Student: Which surface of the target does this antibody Fv cover? The target is the response regulatory domain of LytR from Streptococcus agalactiae.

Target: KILILDDEMFARQELSFLVEHSQEVDNPEIFQAEDISEAEKILFRQQIDLIFLDISLSEENGFTLANQLSQLAHPPLVVFATAYDNYAVKAFESNAVDYIMKPFEQQRVDMALSKVK

Starting design: VH: EVQLVESGGGLVQPGGSLRLSCAASGFTISDYIIHWVRQAPGKGLEWVASIDSYDGSTSYADSVKGRFTISADTSKNTAYLQMNSLRAEDTAVYYCARGLGEVTGSFDKSITFGYWGQGTLVTVSS VL: DIQMTQSPSSLSASVGDRVTITCRASQSYLTLLAWYQQKPGKAPKLLIYSDDELQSGVPSRFSGSRSGTDFTLTISSLQPEDFATYYCQQLILNSTVLTFGQGTKVEIK

Folding the sequences together gives this model.
Amino acid sequence: KILILDDEMFARQELSFLVEHSQEVDNPEIFQAEDISEAEKILFRQQIDLIFLDISLSEENGFTLANQLSQLAHPPLVVFATAYDNYAVKAFESNAVDYIMKPFEQQRVDMALSKVK
Amino acid sequence: EVQLVESGGGLVQPGGSLRLSCAASGFTISDYIIHWVRQAPGKGLEWVASIDSYDGSTSYADSVKGRFTISADTSKNTAYLQMNSLRAEDTAVYYCARGLGEVTGSFDKSITFGYWGQGTLVTVSS
Amino acid sequence: DIQMTQSPSSLSASVGDRVTITCRASQSYLTLLAWYQQKPGKAPKLLIYSDDELQSGVPSRFSGSRSGTDFTLTISSLQPEDFATYYCQQLILNSTVLTFGQGTKVEIK
């Protein structure tokens, strides 16, 4: 089960398409949220294995959410999505965190998905 | 029709014990989380304890840990609250409540208090 | 630690008034609120769950909303039967503790 949290509809649809067409996952169940409120209801209602979390507008809010997610009994893998290329160092400070850039590329999405197995 | 009926309240001295019952009908208690919530006279609501009788999981408020034990007997479709070492501040109406949704459904609904009993009064006084 | 603040503790209003009650949650994320109404001598009644979802049988004049850690119950046009005490309940995904707000008594003006 995969959650995509991004306020831009095109980004959510593009990432959903790349996940569905990845050979790294079988029959993915994809949930989309445009804001934190929707994402939180999904997190209460589903056991999410991986979250793609947009931090392009607020990296501090993204890191705060990721830290709180790490406290769950079955924490999801968090993959930050951003338009900026200088966040890669911050993404490596946690083993449960990965990083992808916009615009999304199939190969990079595949690499992130391989870590959920 | 969903019903919850509390019983076992009464007058007890400090240091004493009392066992409350919550008889459920219209649903199977192992499908839901059952909660106890209390309200001291003139005061607000305070969550006390919860049980998922399917897996045996329990949780307690700090104010009652070590003194109160929540349990369930699925064959009688009844939940219980064993209250030991009672104190004056435990004086309250005790409500039994059921989750809005099943434990296997949405987590938010399972821990939202969808259905409530009428309450039973516990008075701890010398 | 796990704390929440409900305000105001009481308010006076007239029939037809718009009433708002606020709860501030203890953390920024992984939190949902429920809202309950309680009349004297009665058990509480669920109004709103999961921040803004209206329970069956509850009039549409009741609504819930959220901004960050601030959660609001709104009664758009207060009715005589709405004079009661209202409680919020915090649901935290990464905690086993359930917490109620202190309550807001809504009284006739």

Tutor: A mostly helical face, with hydrophobic Leu43, Phe44, Leu65, Leu69 and Leu72 alongside charged Glu40, Lys41 and Arg45. Numbering is sequential along each chain. All structures and binding effects here are computed, not measured.

Student: What is the expected outcome of heavy-chain Asp108Ser/light-chain Asp52Leu?

Tutor: Greatly diminished binding is predicted. Asp108 forms a salt bridge with target Arg45, and Asp52 with target Lys41. The variant has no reliable pose, but neither replacement supplies the negative charge those partners attract.

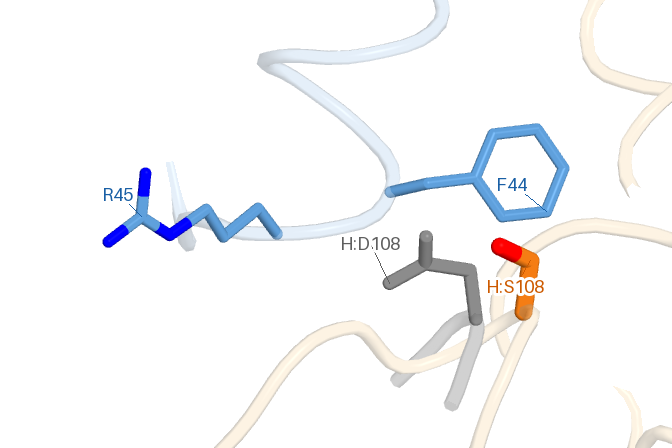
Heavy-chain Asp108Ser near target Phe44 and Arg45, with the old side chain gray, the new orange and target residues blue. Each close-up shows one of several predicted models, with close polar atoms joined by dashes; a bond that most other predictions lack is treated as absent in the text.

Student: Which binds more tightly, light-chain Tyr49Arg/Leu93Phe or the running best?

Tutor: The running best, by a wide predicted margin. Tyr49 grazes target Arg45, while Leu93 nestles against target Leu43, Phe44 and Leu72. Charge repulsion or crowding could be responsible, though no dependable pose emerges.

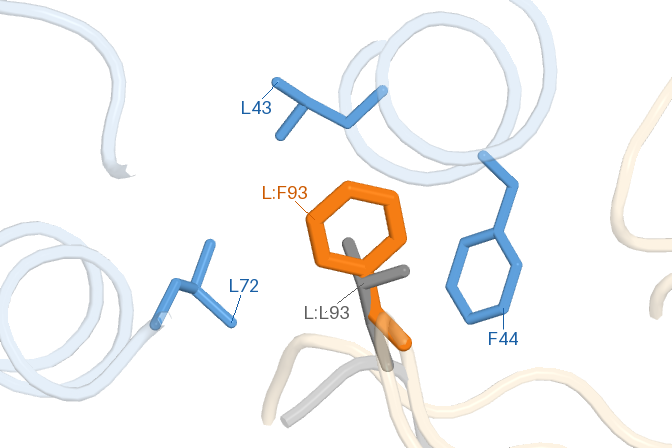
Light-chain Leu93Phe beside target Leu43, Phe44 and Leu72.

Student: Does heavy-chain Ser106Arg with light-chain Gln27Glu/Thr31Ser do anything to binding?

Tutor: Yes, it is predicted to weaken it. The light-chain positions have only marginal contacts, but Ser106 rests against target Arg45, which might repel another arginine. The variant's placement is too uncertain to tell.

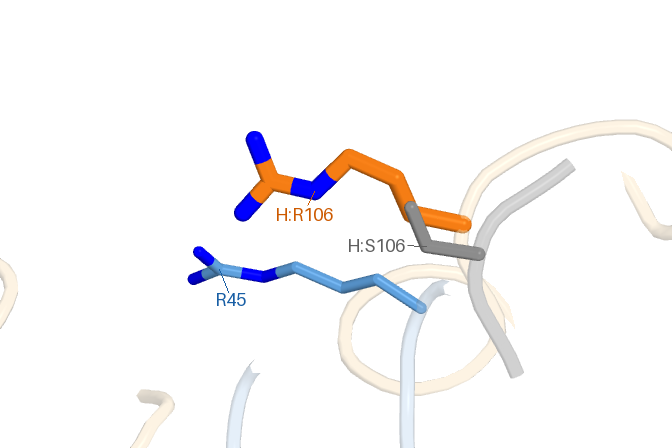
Heavy-chain Ser106Arg beside target Arg45.

Student: What should we expect from light-chain Tyr29Gln/Tyr49Arg/Asp52Asn?

Tutor: Diminished binding, according to the predictions. Tyr29 lies across target Ile36, Asn61, Thr64, Leu65 and Gln68; glutamine retains only Leu65. Arg49 brings positive charge near target Arg45, and Asn52 reduces the salt bridge with target Lys41 to a hydrogen bond. Any of these could contribute.

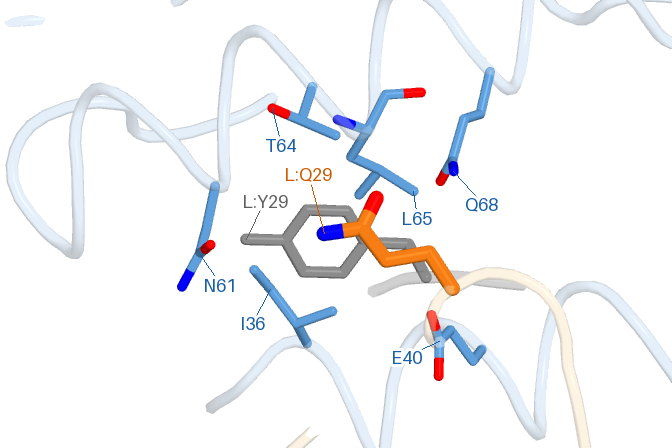
Light-chain Tyr29Gln among target Ile36, Asn61, Thr64, Leu65 and Gln68.

Student: How does heavy-chain Ser57Asp/Phe107Tyr with light-chain Glu53Asp compare with the running best?

Tutor: They look equivalent in the predictions. Position 57 makes no lasting contact. Tyr107 still leans on target Phe44 but loses their backbone hydrogen bond. The shorter Asp53 keeps target Lys41 and gives up Arg45. These losses seem tolerated, but the substitutions are not kept.

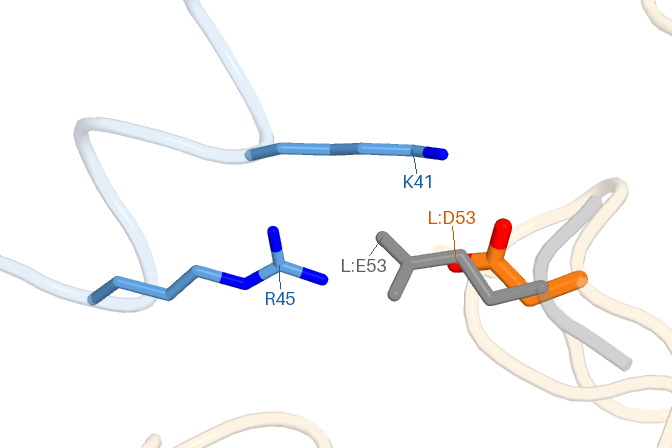
Light-chain Glu53Asp near target Lys41 and Arg45.

Student: Does heavy-chain Ser106Tyr/Phe107Leu affect binding at all?

Tutor: Yes, it is predicted to strengthen it, and both carry forward. Position 106 still meets target Arg45, and Leu107 preserves the packing and backbone hydrogen bond with target Phe44. Tyrosine's ring may offer the arginine a broader surface, but neither substitution is tested alone.

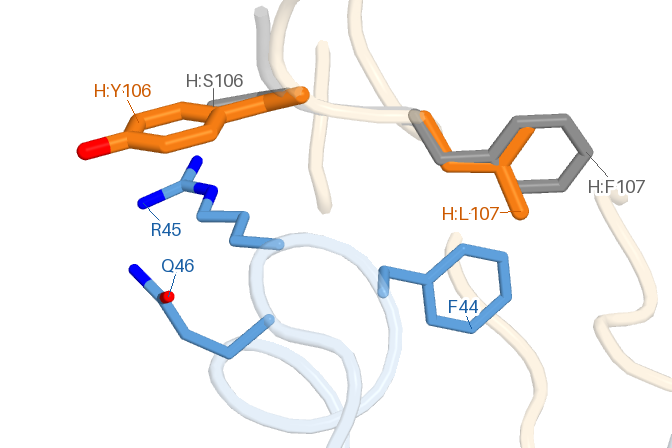
Heavy-chain Ser106Tyr/Phe107Leu beside target Phe44, Arg45 and Gln46.

Student: What is the likely outcome of light-chain Asp52Pro/Leu93Gly?

Tutor: Much weaker binding is predicted, with no trustworthy pose. Proline cannot replace the salt bridge to target Lys41, and glycine has no side chain to set against target Leu43, Phe44 and Leu72.

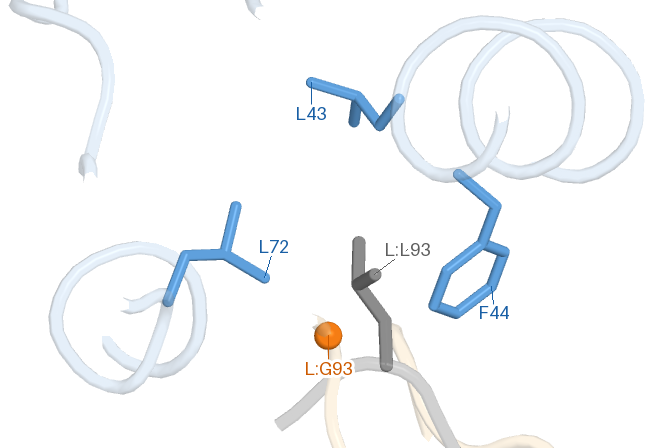
Light-chain Leu93Gly beside target Leu43, Phe44 and Leu72.

Student: Which binds better, the running best or heavy-chain Tyr106His with light-chain Ser28Asn/Leu32Pro?

Tutor: The running best is predicted to, by far. Tyr106 contacts target Arg45, Ser28 brushes target Gln68, and Leu32 presses on target Phe44. Proline might distort its loop, but without a settled pose that is conjecture.

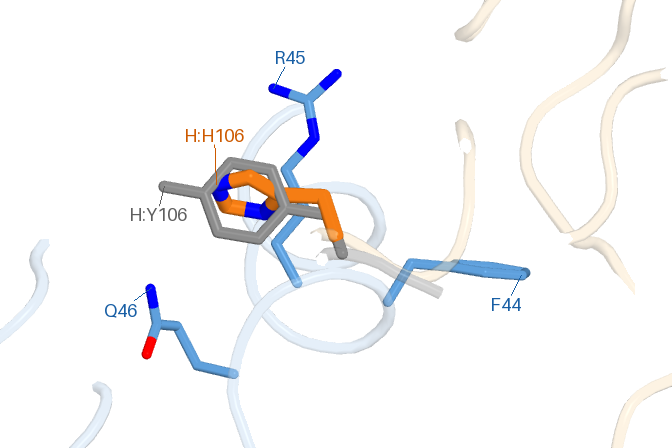
Heavy-chain Tyr106His, with the variant laid onto the earlier pose, near target Phe44, Arg45 and Gln46.

Student: Does heavy-chain Leu107Ile with light-chain Ser28Gln/Leu32Ile change binding?

Tutor: Yes, it sharply weakens predicted binding. Both isoleucines still touch target Phe44, and Gln28 stays peripheral. Elsewhere some contacts form, but light-chain Ser50 and Glu53 lose their bonds to target Lys41. Branching closer to the backbone may shift the loops.

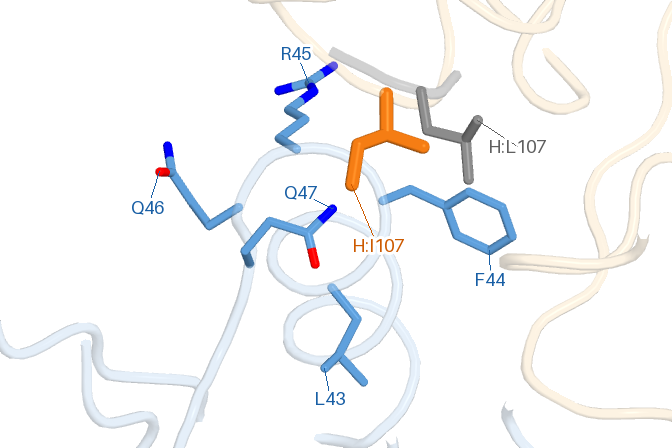
Heavy-chain Leu107Ile near target Leu43, Phe44 and Arg45.

Student: What is expected of heavy-chain Lys109Leu with light-chain Tyr29Phe/Asp51Asn?

Tutor: Improved binding is predicted, and this becomes the running best. Phe29 keeps the ring's packing and the backbone hydrogen bond to target Gln68, losing a hydrogen bond that Tyr29 makes to target Asn61 in the preceding design. Leu109 now skims target Arg45, and removing a positive charge nearby may help. Position 51 still only grazes target Ser37. The credit cannot be divided.

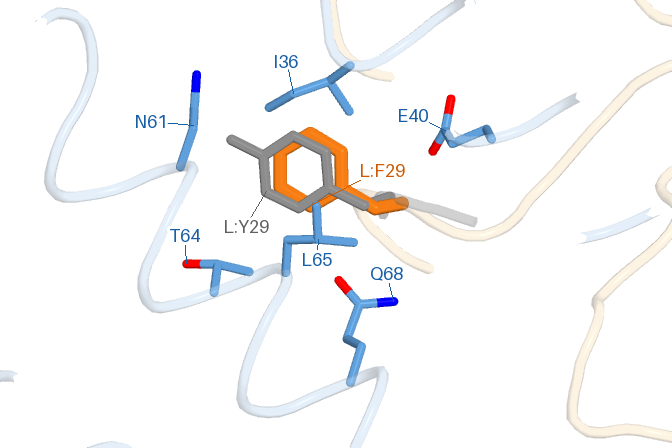
Light-chain Tyr29Phe among target Ile36, Asn61, Thr64, Leu65 and Gln68.

Student: Compare heavy-chain Ser110Glu plus light-chain Leu33Val/Asn94Asp with the running best: which binds more tightly?

Tutor: The variant, by prediction, so all three stay. Positions 110 and 33 have no stable target contact before or after. Asp94 trades asparagine's hydrogen bond with target Gln71 for packing on Leu72 and a hydrogen bond to the Ala73 backbone. That may anchor the loop better, though the other two could act indirectly.

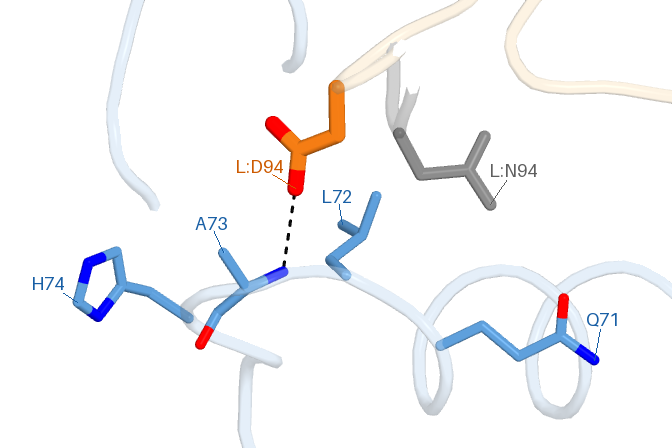
Light-chain Asn94Asp near target Gln71, Leu72 and Ala73.

Student: Does light-chain Thr31Asn/Glu53Leu/Leu93Phe make any difference?

Tutor: Yes, predicted binding falls steeply. Leu53 forfeits the salt bridges to target Lys41 and Arg45, a plausible cause. Position 31 remains marginal. Phe93 reaches the same target residues as leucine, yet both variants containing it fare badly, so it may fit poorly.

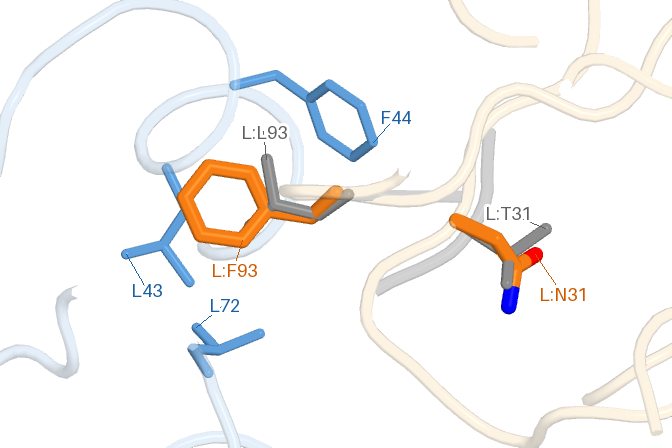
Light-chain Leu93Phe, from Thr31Asn/Leu93Phe, beside target Leu43, Phe44 and Leu72.

Student: What outcome is expected for light-chain Phe29Leu/Leu30Arg/Leu93Tyr?

Tutor: The predictions point to far weaker binding. Leu29 moves toward target Leu69 and Leu72, keeping only Gln68 of its former partners. Arg30 abandons target Glu40, Leu65, Gln68 and Leu69 to hydrogen-bond with the backbone of Leu43 and Gln46. Tyr93 retains only target Phe44. The binder seems to shift, perhaps because charged arginine suits leucine's hydrophobic seat badly.

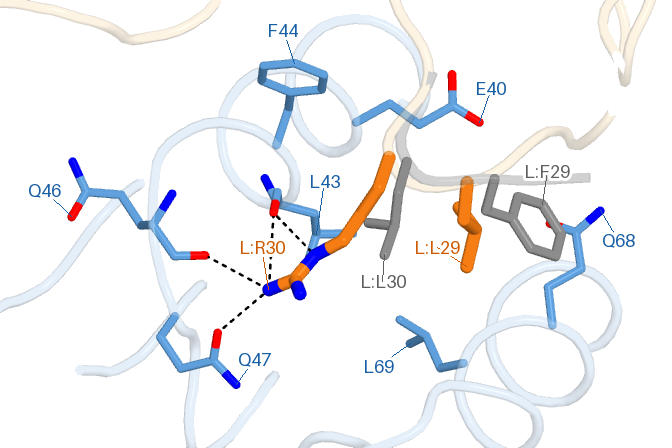
Light-chain Phe29Leu/Leu30Arg, with the old binder laid onto the new pose, near target Glu40, Leu43, Gln46, Gln68 and Leu69.

Student: Which is tighter, heavy-chain Tyr106Arg with light-chain Phe29Trp/Leu91Ile, or the running best?

Tutor: The running best, in the predictions. Trp29 preserves phenylalanine's contacts, and Ile91 still meets target Phe44. Arg106 touches target Arg45 but puts like charges together. Repulsion would fit both variants with arginine here, though neither isolates it.

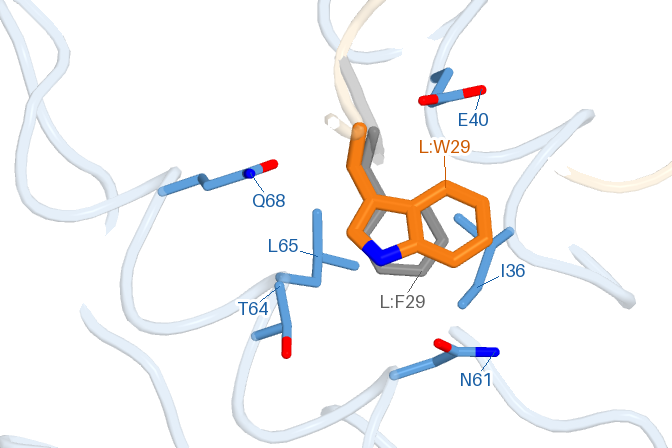
Light-chain Phe29Trp among target Ile36, Asn61, Thr64, Leu65 and Gln68.

Student: Which design is best overall?

Tutor: The one carrying heavy-chain Ser106Tyr/Phe107Leu/Lys109Leu/Ser110Glu and light-chain Tyr29Phe/Leu33Val/Asp51Asn/Asn94Asp. It is predicted to bind far better than the start, with moderate confidence in the modelled interface.

Final design: VH: EVQLVESGGGLVQPGGSLRLSCAASGFTISDYIIHWVRQAPGKGLEWVASIDSYDGSTSYADSVKGRFTISADTSKNTAYLQMNSLRAEDTAVYYCARGLGEVTGYLDLEITFGYWGQGTLVTVSS VL: DIQMTQSPSSLSASVGDRVTITCRASQSFLTLVAWYQQKPGKAPKLLIYSNDELQSGVPSRFSGSRSGTDFTLTISSLQPEDFATYYCQQLILDSTVLTFGQGTKVEIK

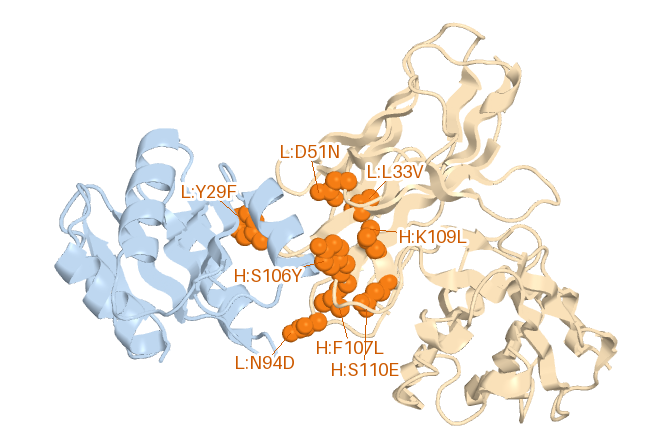
The whole final complex, target pale blue and binder pale orange, with side chains that differ from the start as orange spheres.

Student: So what does this target want from a binder?

Tutor: The predictions favor leucines around target Phe44, at heavy-chain 107 and light-chain 32, 91 and 93. They favor phenylalanine at light-chain 29 and leucine at 30 over the target's Leu65 and Gln68 patch, with light-chain Asp94 by target Leu72 and Ala73.

For the charged patch, they favor acids at heavy-chain 108 and light-chain 52 and 53 facing target Lys41 and Arg45, heavy-chain Tyr106 against that arginine, and light-chain Arg66 paired with target Glu40.

They disfavor designs that put arginine near target Arg45, remove those acids, introduce loop prolines, or replace light-chain Leu93 with glycine or an aromatic. Since every step combines substitutions, each single-position preference remains an inference.